Designing an antibody Fv against an Rrf2 family transcriptional regulator

The target, an Rrf2 family transcriptional regulator from the Patescibacteria group: MFGLTKKTDYGLELMIALAKNYGQGPIALRQIAKQKKLPFKYLEQVIVPLREIGLIEAKQGRGGGYFLKKQPQEVSVAEIVEILEGPVEIGACFGCPKAMICSQKDVWTEVGDKVRETIEGKTLKDLIK

The starting antibody Fv: VH: QVQLQESGPGLVKPSETLSLTCTVSGFSVSKNNWHWVRQAPGKGLEWLGVIIYGELIQYNTPFTSRLTISVDTSKNQFSLKLSSVTAADTAVYYCARGPRGAMEHWGQGTLVTVSS VL: EIVLTQSPDFQSVTPKEKVTITCRASQSIRIALHWYQQKPDQSPKLLIKHASMLQSGIPSRFSGSGSGTDFTLTINSLEAEDAATYYCQQSFDNPYTFGQGTKLEIK

This is the structural model for those sequences.
């Protein structure tokens, strides 16, 4: 019912790599792809929205690459998931044209709220082991 | 559901310290981003600062010498102290929660008047 | 510090009409711009974040667009309860800043 798309999974892995390297200068996207064994072209796709909301910066030139614009503890997992997946919705009733008559709507709204609140309590710092 | 409520004195004398507390329910104050924003009567909104996960504090630049933001996890509260106040500090003060760049939940606001 | 300039400062509008409010940033903030509605004697209410992401519970007549320095809040078919002051806010850099506000009144 709830699961990460490849886009969100790879985006989280990208952000974890940048968080582990925080304060150590830019890291090339190809280096992240190699270290994480992730498709380089997929990382090129997920980095765009993450950069657009101001979480990532790029440095061009020799020794260039990408780095977090904010400290890992400033970056919520909820913000990453939201920009890559959209708002968290649980159950078949969410976005359904007949949601107003669905007897299950209140239960799945409550579940979705709890999932969202849980994710909002986590940062990139929590994901760095 | 997250609920925030500001409390503190509504009247503060010039040169003294304005002290406000935001009581949070529905979420732990030690998690997420907790902001203070103010609005002078008839004016726009002004961001004062944020405390992030009970540890990292960021202040709006002109307030760095006068403003202290702190957290009390045992009471699930976070607080604002603004020292050396003048009439220019008269405003409605809001606390807010904003884990994702925007402030999604707001308190009701409390008016603080700085007057002799 | 990033300055946000809204236009217009004030607008008197007939119900059912389309309303456009702009916000211009002094430098690129990409899409790190958010819109709030504030009715008299009430707290601000988040409408849109990241330029175009409509928040849950906000009527679909509200929409946002833009990137970089120029942003627009649009209200299609204005309703009487939309009379309020509207603010843009950026989260690209510290300090967070707000536009000066746009007051909408209903004719």
């Amino acid at each position: 019912m709830f699961g990460l798309t490849k886009k969100t999974d790879y985006g989280l892995e990208l952000m974890i790599a940048l968080a582990k390297n925080y304060g150590q200068g830019p890291i090339a996207l190809r280096q992240i792809a190699k270290q994480k064994k992730l498709p380089f072209k997929y990382l090129e796709q997920v980095i765009v929205p993450l950069r657009e909301i101001g979480l990532i910066e790029a440095k061009q030139g020799r020794g260039g690459g990408y780095f977090l614009k904010k400290q890992p503890q400033e970056v919520s997992v909820a913000e990453i998931v939201e920009i890559l997946e959209g708002p968290v919705e649980i159950g078949a009733c969410f976005g359904c044209p007949k949601a107003m008559i669905c007897s299950q709507k209140d239960v799945w709204t409550e579940v979705g709220d709890k999932v969202r609140e849980t994710i909002e309590g986590k940062t990139l710092k929590d994901l760095i082991k | 559901q997250v609920q925030l409520q500001e409390s503190g004195p509504g009247l503060v004398k010039p040169s003294e310290t304005l002290s406000l507390t935001c009581t949070v329910s529905g979420f732990s104050v030690s998690k997420n981003n907790w902001h203070w924003v103010r609005q002078a009567p008839g004016k726009g909104l002004e961001w004062l600062g944020v405390i992030i996960y009970g540890e990292l504090i960021q202040y709006n630049t002109p307030f760095t010498s006068r403003l202290t933001i702190s957290v009390d996890t045992s009471k699930n509260q976070f607080s604002l102290k603004l020292s050396s106040v003048t009439a220019a500090d008269t405003a409605v003060y809001y606390c807010a929660r904003g884990p994702r760049g925007a402030m999604e939940h707001w308190g009701q606001g409390t008016l603080v008047t700085v007057s002799s | 510090e990033i300055v946000l300039t809204q236009s217009p400062d004030f607008q008197s509008v007939t119900p059912k009409e389309k309303v456009t409010i702009t916000c211009r940033a002094s430098q690129s903030i990409r899409i790190a711009l958010h819109w709030y509605q504030q009715k008299p004697d009430q707290s601000p209410k988040l409408l849109i974040k990241h330029a175009s992401m409509l928040q849950s519970g906000i009527p679909s007549r509200f929409s946002g667009s833009g990137s970089g320095t120029d942003f627009t809040l649009t209200i299609n078919s204005l309703e009487a309860e939309d009379a309020a002051t509207y603010y843009c806010q950026q989260s690209f850099d510290n300090p967070y800043t707000f536009g000066q506000g746009t007051k909408l009144e209903i004719k």

The site was largely acidic, with helices presenting E52, E74, E79, E82, E117 and E120. It also offered the hydrophobic side chains of I53 and I83, a strand bearing E57, and basic residues including K69, K70 and K125. Below, binder residues carry HC (heavy chain) or LC (light chain), and residues without a prefix belong to the target. Numbering runs sequentially along each chain. All structures and outcomes here were computed, and none was confirmed by experiment.

1. The first variant combined HC E55S and HC R100K. In the starting design, HC E55 formed a salt bridge with K125, while HC R100 paired with E82 and E120 and lay against A78 and E79. The variant was predicted to bind far more weakly and was dropped. It had no reliable pose to inspect. Serine cannot form a salt bridge and lysine offers fewer hydrogen bonds than arginine, so either replacement could have been responsible.

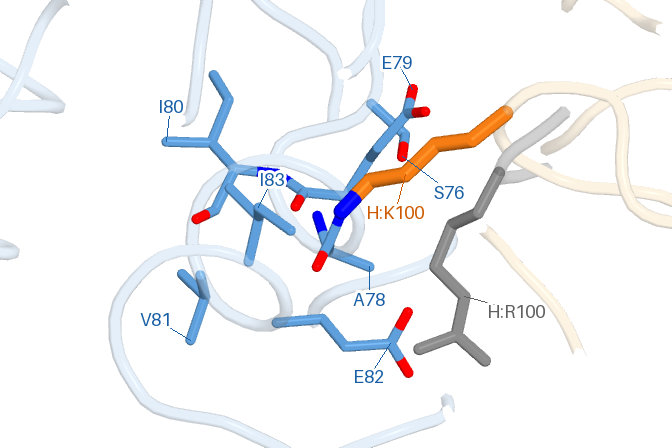
HC R100K overlaid on the earlier design's pose near A78, E79 and E82, with the old side chain gray, the new one orange and target residues blue. Here and below, any dashes link polar atoms that lie close in one sampled model; the discussion ignores those that don't recur across predictions.

2. LC R30K replaced an arginine that formed a salt bridge with E57, hydrogen-bonded to the backbone of R51 and I56, and rested on E52. It was a poorer predicted binder, so the starting design remained the current lead. Lysine still touched E52 and sat near the positive charge of R51, but the salt bridge and hydrogen bonds were gone. The position apparently needed the reach and branched shape of arginine as well as its charge.

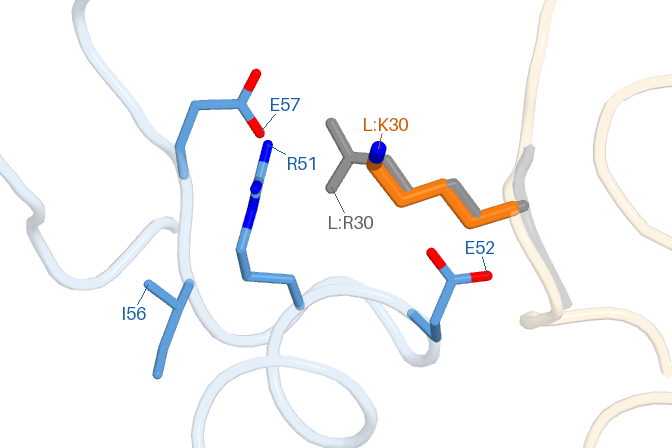
LC R30K beside R51, E52, I56 and E57.

3. HC I52N came together with LC F92I. HC I52 lay against E74, while LC F92 touched G54 and K69 and hydrogen-bonded to K69 through its own backbone. The variant outperformed the starting design in silico and became the current lead. HC N52 still met E74, and the backbone of LC I92 bonded to both K69 and K70. Elsewhere, HC F27 reached E120 and HC P99 reached E79, although LC H50 lost its hydrogen bond to E79. A polar neighbor may have suited E74, or a smaller side chain may have let the LC loop settle, but neither replacement was tested alone.

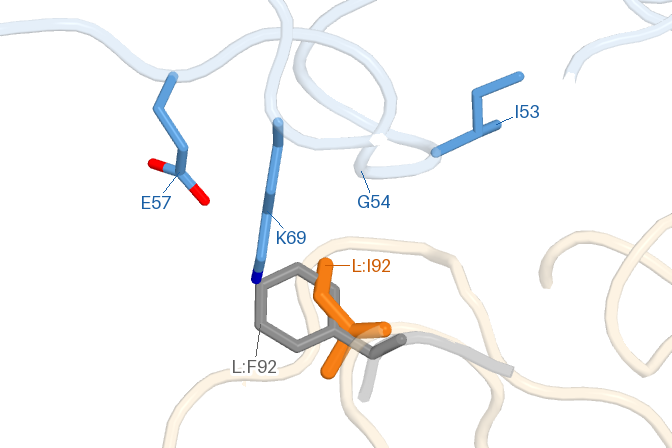
LC F92I with I53, G54, E57 and K69.

4. HC P99Y and HC E104Y both altered CDR-H3. HC P99 rested on E79, and HC E104 sat close to the like charges of E82 and E120. The pair was predicted to be severely damaging and was not kept. The complex could not be modelled with confidence. Exchanging a rigid proline for a bulky tyrosine might have reshaped the loop, though the two effects could not be separated.

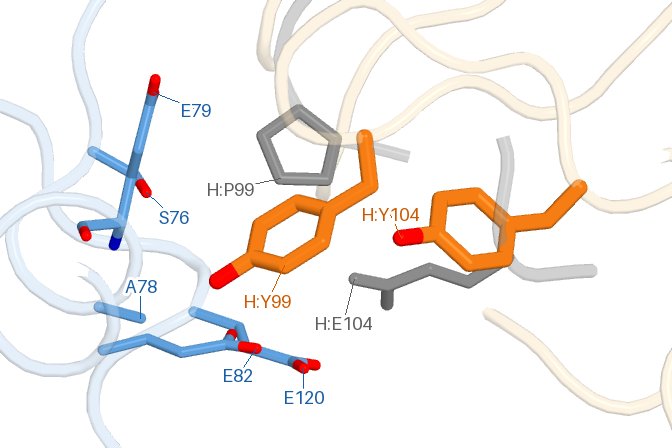
HC P99Y and HC E104Y near S76, E79, E82 and E120.

5. LC I92R changed the residue whose backbone bonded to K69 and K70. This variant was a much poorer predicted binder, and the isoleucine stayed. No dependable pose emerged, but a long, positive side chain would plausibly have been repelled by those lysines.

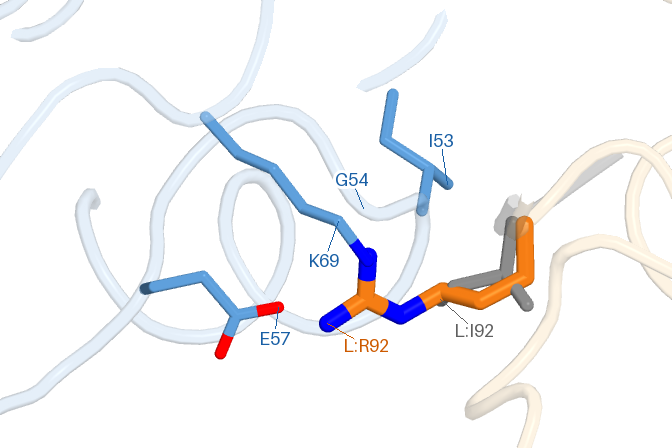
LC I92R overlaid on the earlier design's pose, with G54, E57 and K69.

6. The next variant carried HC N32D and HC R100Y. HC N32 only grazed E120, whereas HC R100, in the current lead, formed a salt bridge with E79 and lay against L55, near K70. It underperformed by a wide margin in silico and was discarded, with its placement on the target uncertain. Removing a positive charge and adding a negative one could each have been costly opposite an acidic surface.

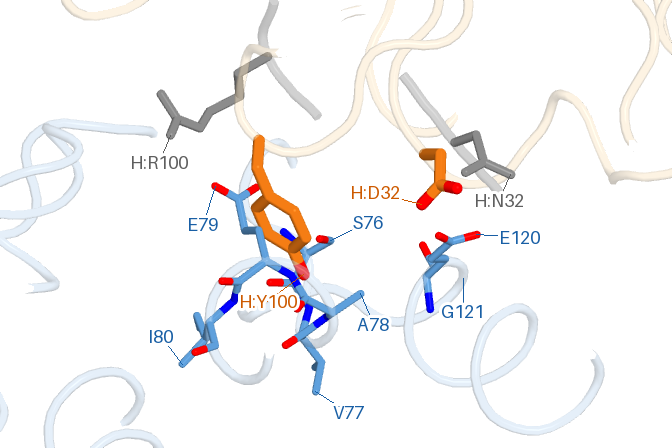
HC R100Y and HC N32D overlaid on the earlier design's pose, near S76, E79 and E120.

7. HC E55H replaced the salt-bridge partner of K125, with no accompanying change. Binding was predicted to be far weaker, so the glutamate was retained. Without a trustworthy pose the new contacts were unknown, but the simplest inference was that histidine could not supply the negative charge that K125 favored.

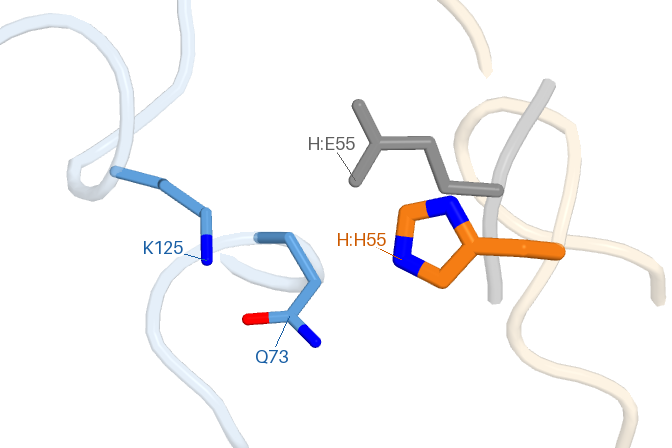
HC E55H next to Q73 and K125.

8. HC N33F put an aromatic ring where asparagine had only brushed E74. The replacement was predicted to be tolerated, with no clear gain, and was not carried forward. The ring lay against E74 and S76, and LC H50 regained its hydrogen bond to E79. However, HC F27 lost contact with E120, HC N52 with E74 and HC P99 with E79, so gains and losses may have cancelled.

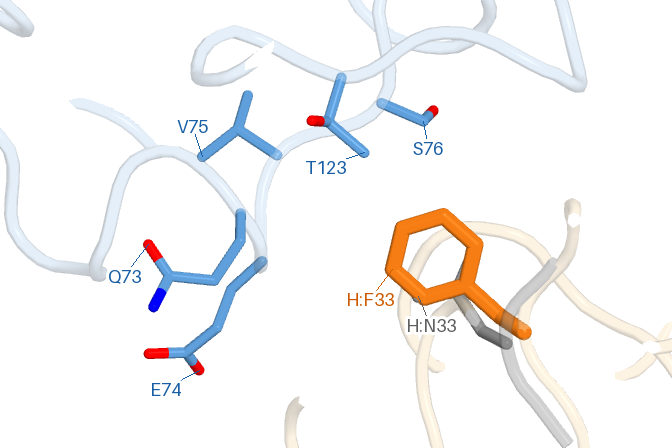
HC N33F among Q73, E74, S76 and T123.

9. LC H50L changed a histidine that leaned on I53. The variant was predicted to bind more weakly than the current lead and was set aside. Leucine still reached I53, but HC P99 parted from E79 and LC I92 lost its backbone bond to K69. The flat, polar ring may have helped seat the Fv in a way that leucine could not.

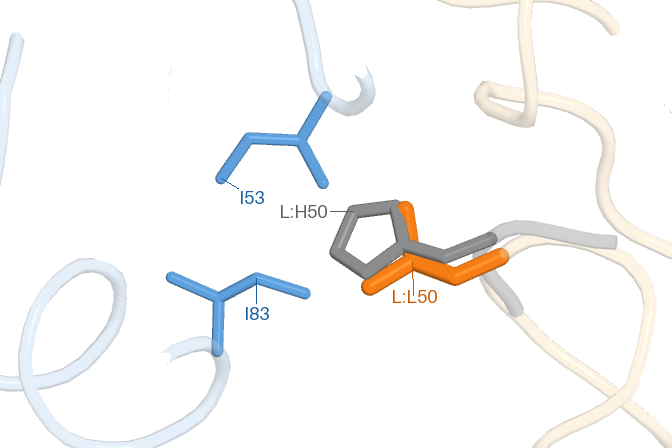
LC H50L facing I53 and I83.

10. HC E104R reversed the charge of a residue lying near E82 and E120. It was predicted to be advantageous, and the variant became the current lead. The arginine made no consistent contact with the target, and HC P99 slipped off E79. The benefit therefore probably came from relieving repulsion and better matching the overall charge of the site. A replacement can help without creating a new bond.

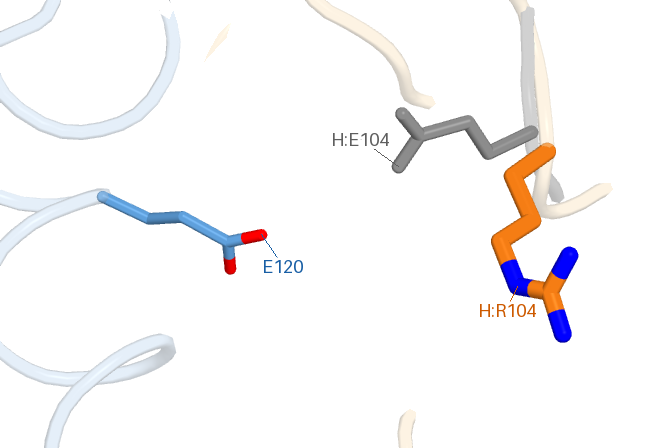
HC E104R shown with E120.

11. LC H50V placed a short, branched side chain where histidine touched I53. It underperformed the current lead in silico, and the histidine stayed. Valine kept the I53 contact and LC M53 reached P87, but LC R30 lost its bond to the I56 backbone and HC R104 approached the like charge of R116. As with leucine, hydrophobic contact with I53 seemed insufficient to substitute for the ring.

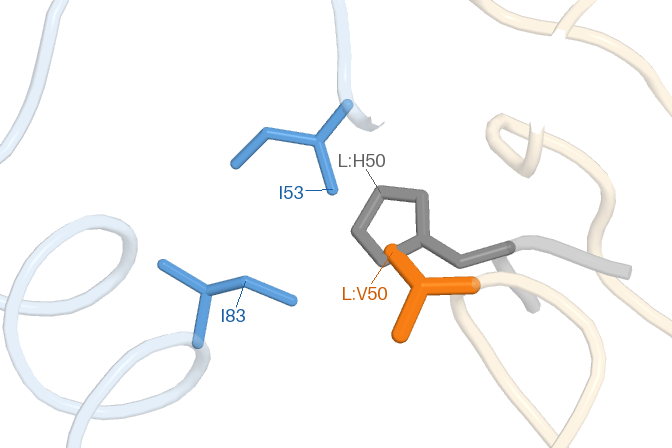
LC H50V alongside I53 and I83.

12. LC S91Y enlarged a serine that scarcely reached K70. This variant was predicted to bind more tightly and took over as the current lead. Tyrosine lay against I53, and LC K49 pressed onto its salt-bridge partner E82. Covering more of the hydrophobic I53 probably outweighed the costs: HC K31 and HC R104 neared the like charges of K122 and R116, respectively, HC R100 lost packing against K70, and LC R30 lost its bond to I56.

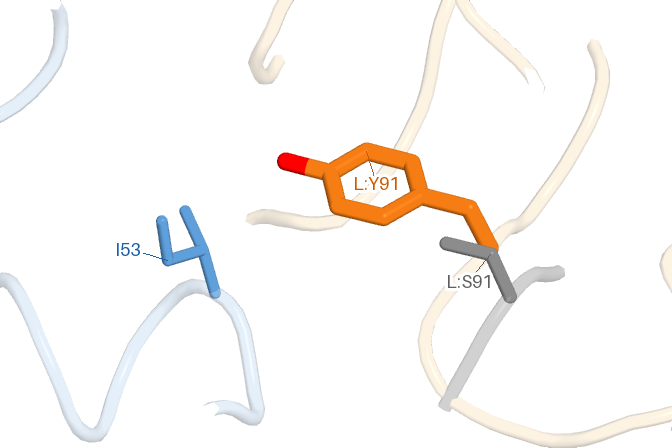
LC S91Y shown with I53.

13. HC Y53L was paired with LC H50F. HC Y53 hydrogen-bonded to the E120 backbone and covered G121 and T123, while LC H50 now touched I53 and I83 and hydrogen-bonded to E82. Predicted binding was essentially unchanged, and neither replacement was adopted. HC L53 kept only T123. LC F50 spread across I53, E79, E82 and I83, and LC A32 met I53, while LC Y91 and LC K49 lost some packing. Broader contact by the phenyl ring may have offset the missing hydrogen bonds.

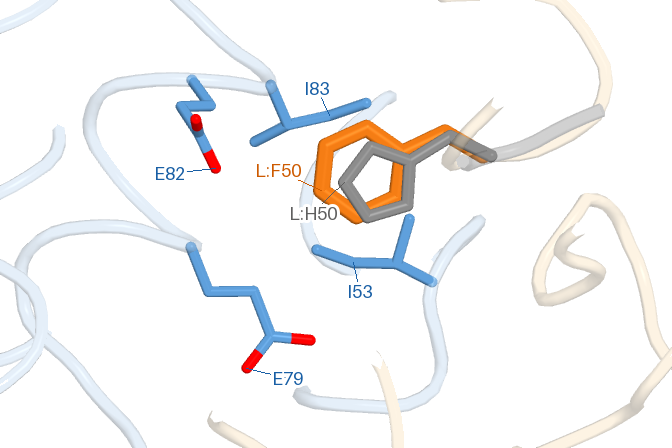
LC H50F amid I53, E79, E82 and I83.

14. HC Y53L appeared again, now with HC L56Q. The tyrosine engaged E120, G121 and T123 as before, and HC L56 rested against Q71 and E74. The result was a poorer predicted binder, leaving the current lead in place. HC L53 shifted to Q73, HC Q56 only skimmed Q71 and Q73, and LC H50 lost its bond to E82. New contacts from HC P99 to S76 and LC I92 to K69 did not make up the difference. A looser fit of CDR-H2 was a likely cause, though neither replacement could be singled out.

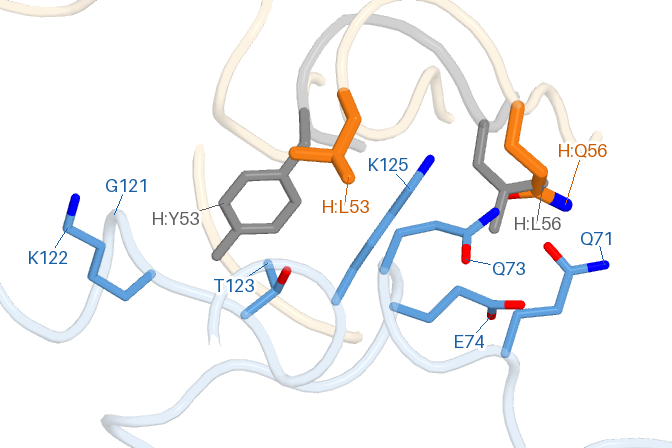
HC Y53L and HC L56Q near Q71, Q73, E74, G121 and T123.

15. HC Q58K replaced a glutamine that hydrogen-bonded to E74. The variant performed about the same as the current lead in silico and was not taken up. Lysine made only marginal contact with E74 and formed no salt bridge. General attraction to the acidic surface may have compensated for the lost hydrogen bond.

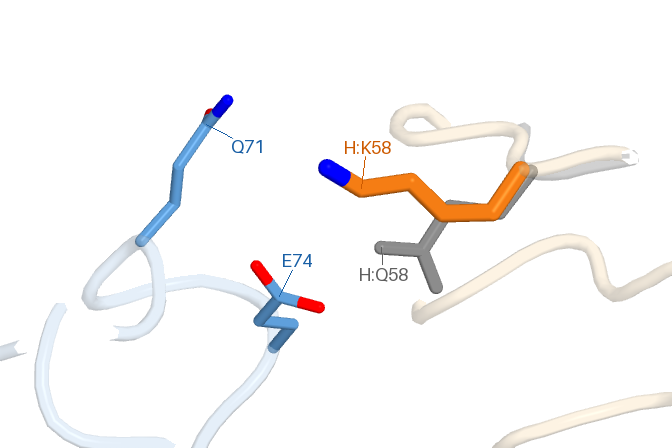
HC Q58K beside Q71 and E74.

The best design was variant 12, which carried HC I52N, HC E104R, LC S91Y and LC F92I. It was predicted to bind far more tightly than the starting design, and its interface was modelled with confidence.

Its sequence: VH: QVQLQESGPGLVKPSETLSLTCTVSGFSVSKNNWHWVRQAPGKGLEWLGVINYGELIQYNTPFTSRLTISVDTSKNQFSLKLSSVTAADTAVYYCARGPRGAMRHWGQGTLVTVSS VL: EIVLTQSPDFQSVTPKEKVTITCRASQSIRIALHWYQQKPDQSPKLLIKHASMLQSGIPSRFSGSGSGTDFTLTINSLEAEDAATYYCQQYIDNPYTFGQGTKLEIK

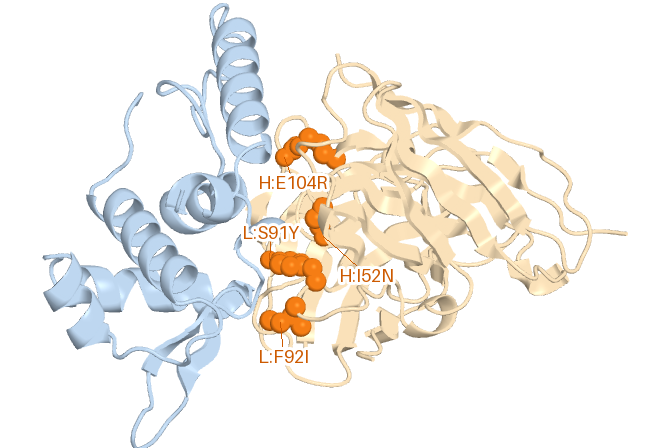
The whole final complex, with the target pale blue, the binder pale orange and the side chains that differ from the start as orange spheres.

Against this target, the predictions favored charges matched to their local surroundings. Single replacements supported glutamate at HC 55, opposite K125, and arginine at LC 30, where it engaged E57 and the nearby backbone. They also favored arginine over glutamate at HC 104, near E82 and E120. Arginine at HC 100, paired with E79, appeared important too, although it was only changed alongside other residues. The final model also held salt bridges from HC R97 to E120, LC K49 to E82 and LC D93 to K69, none of which was tested.

Around the hydrophobic I53, the predictions favored rings: tyrosine at LC 91, and histidine or possibly phenylalanine at LC 50. Paired replacements gave less direct support for asparagine at HC 52, tyrosine at HC 53, leucine at HC 56 and isoleucine at LC 92. The choices to avoid, as modelled, were leucine or valine at LC 50, lysine at LC 30, arginine at LC 92 beside the target's lysines, and loss of the negative charge at HC 55.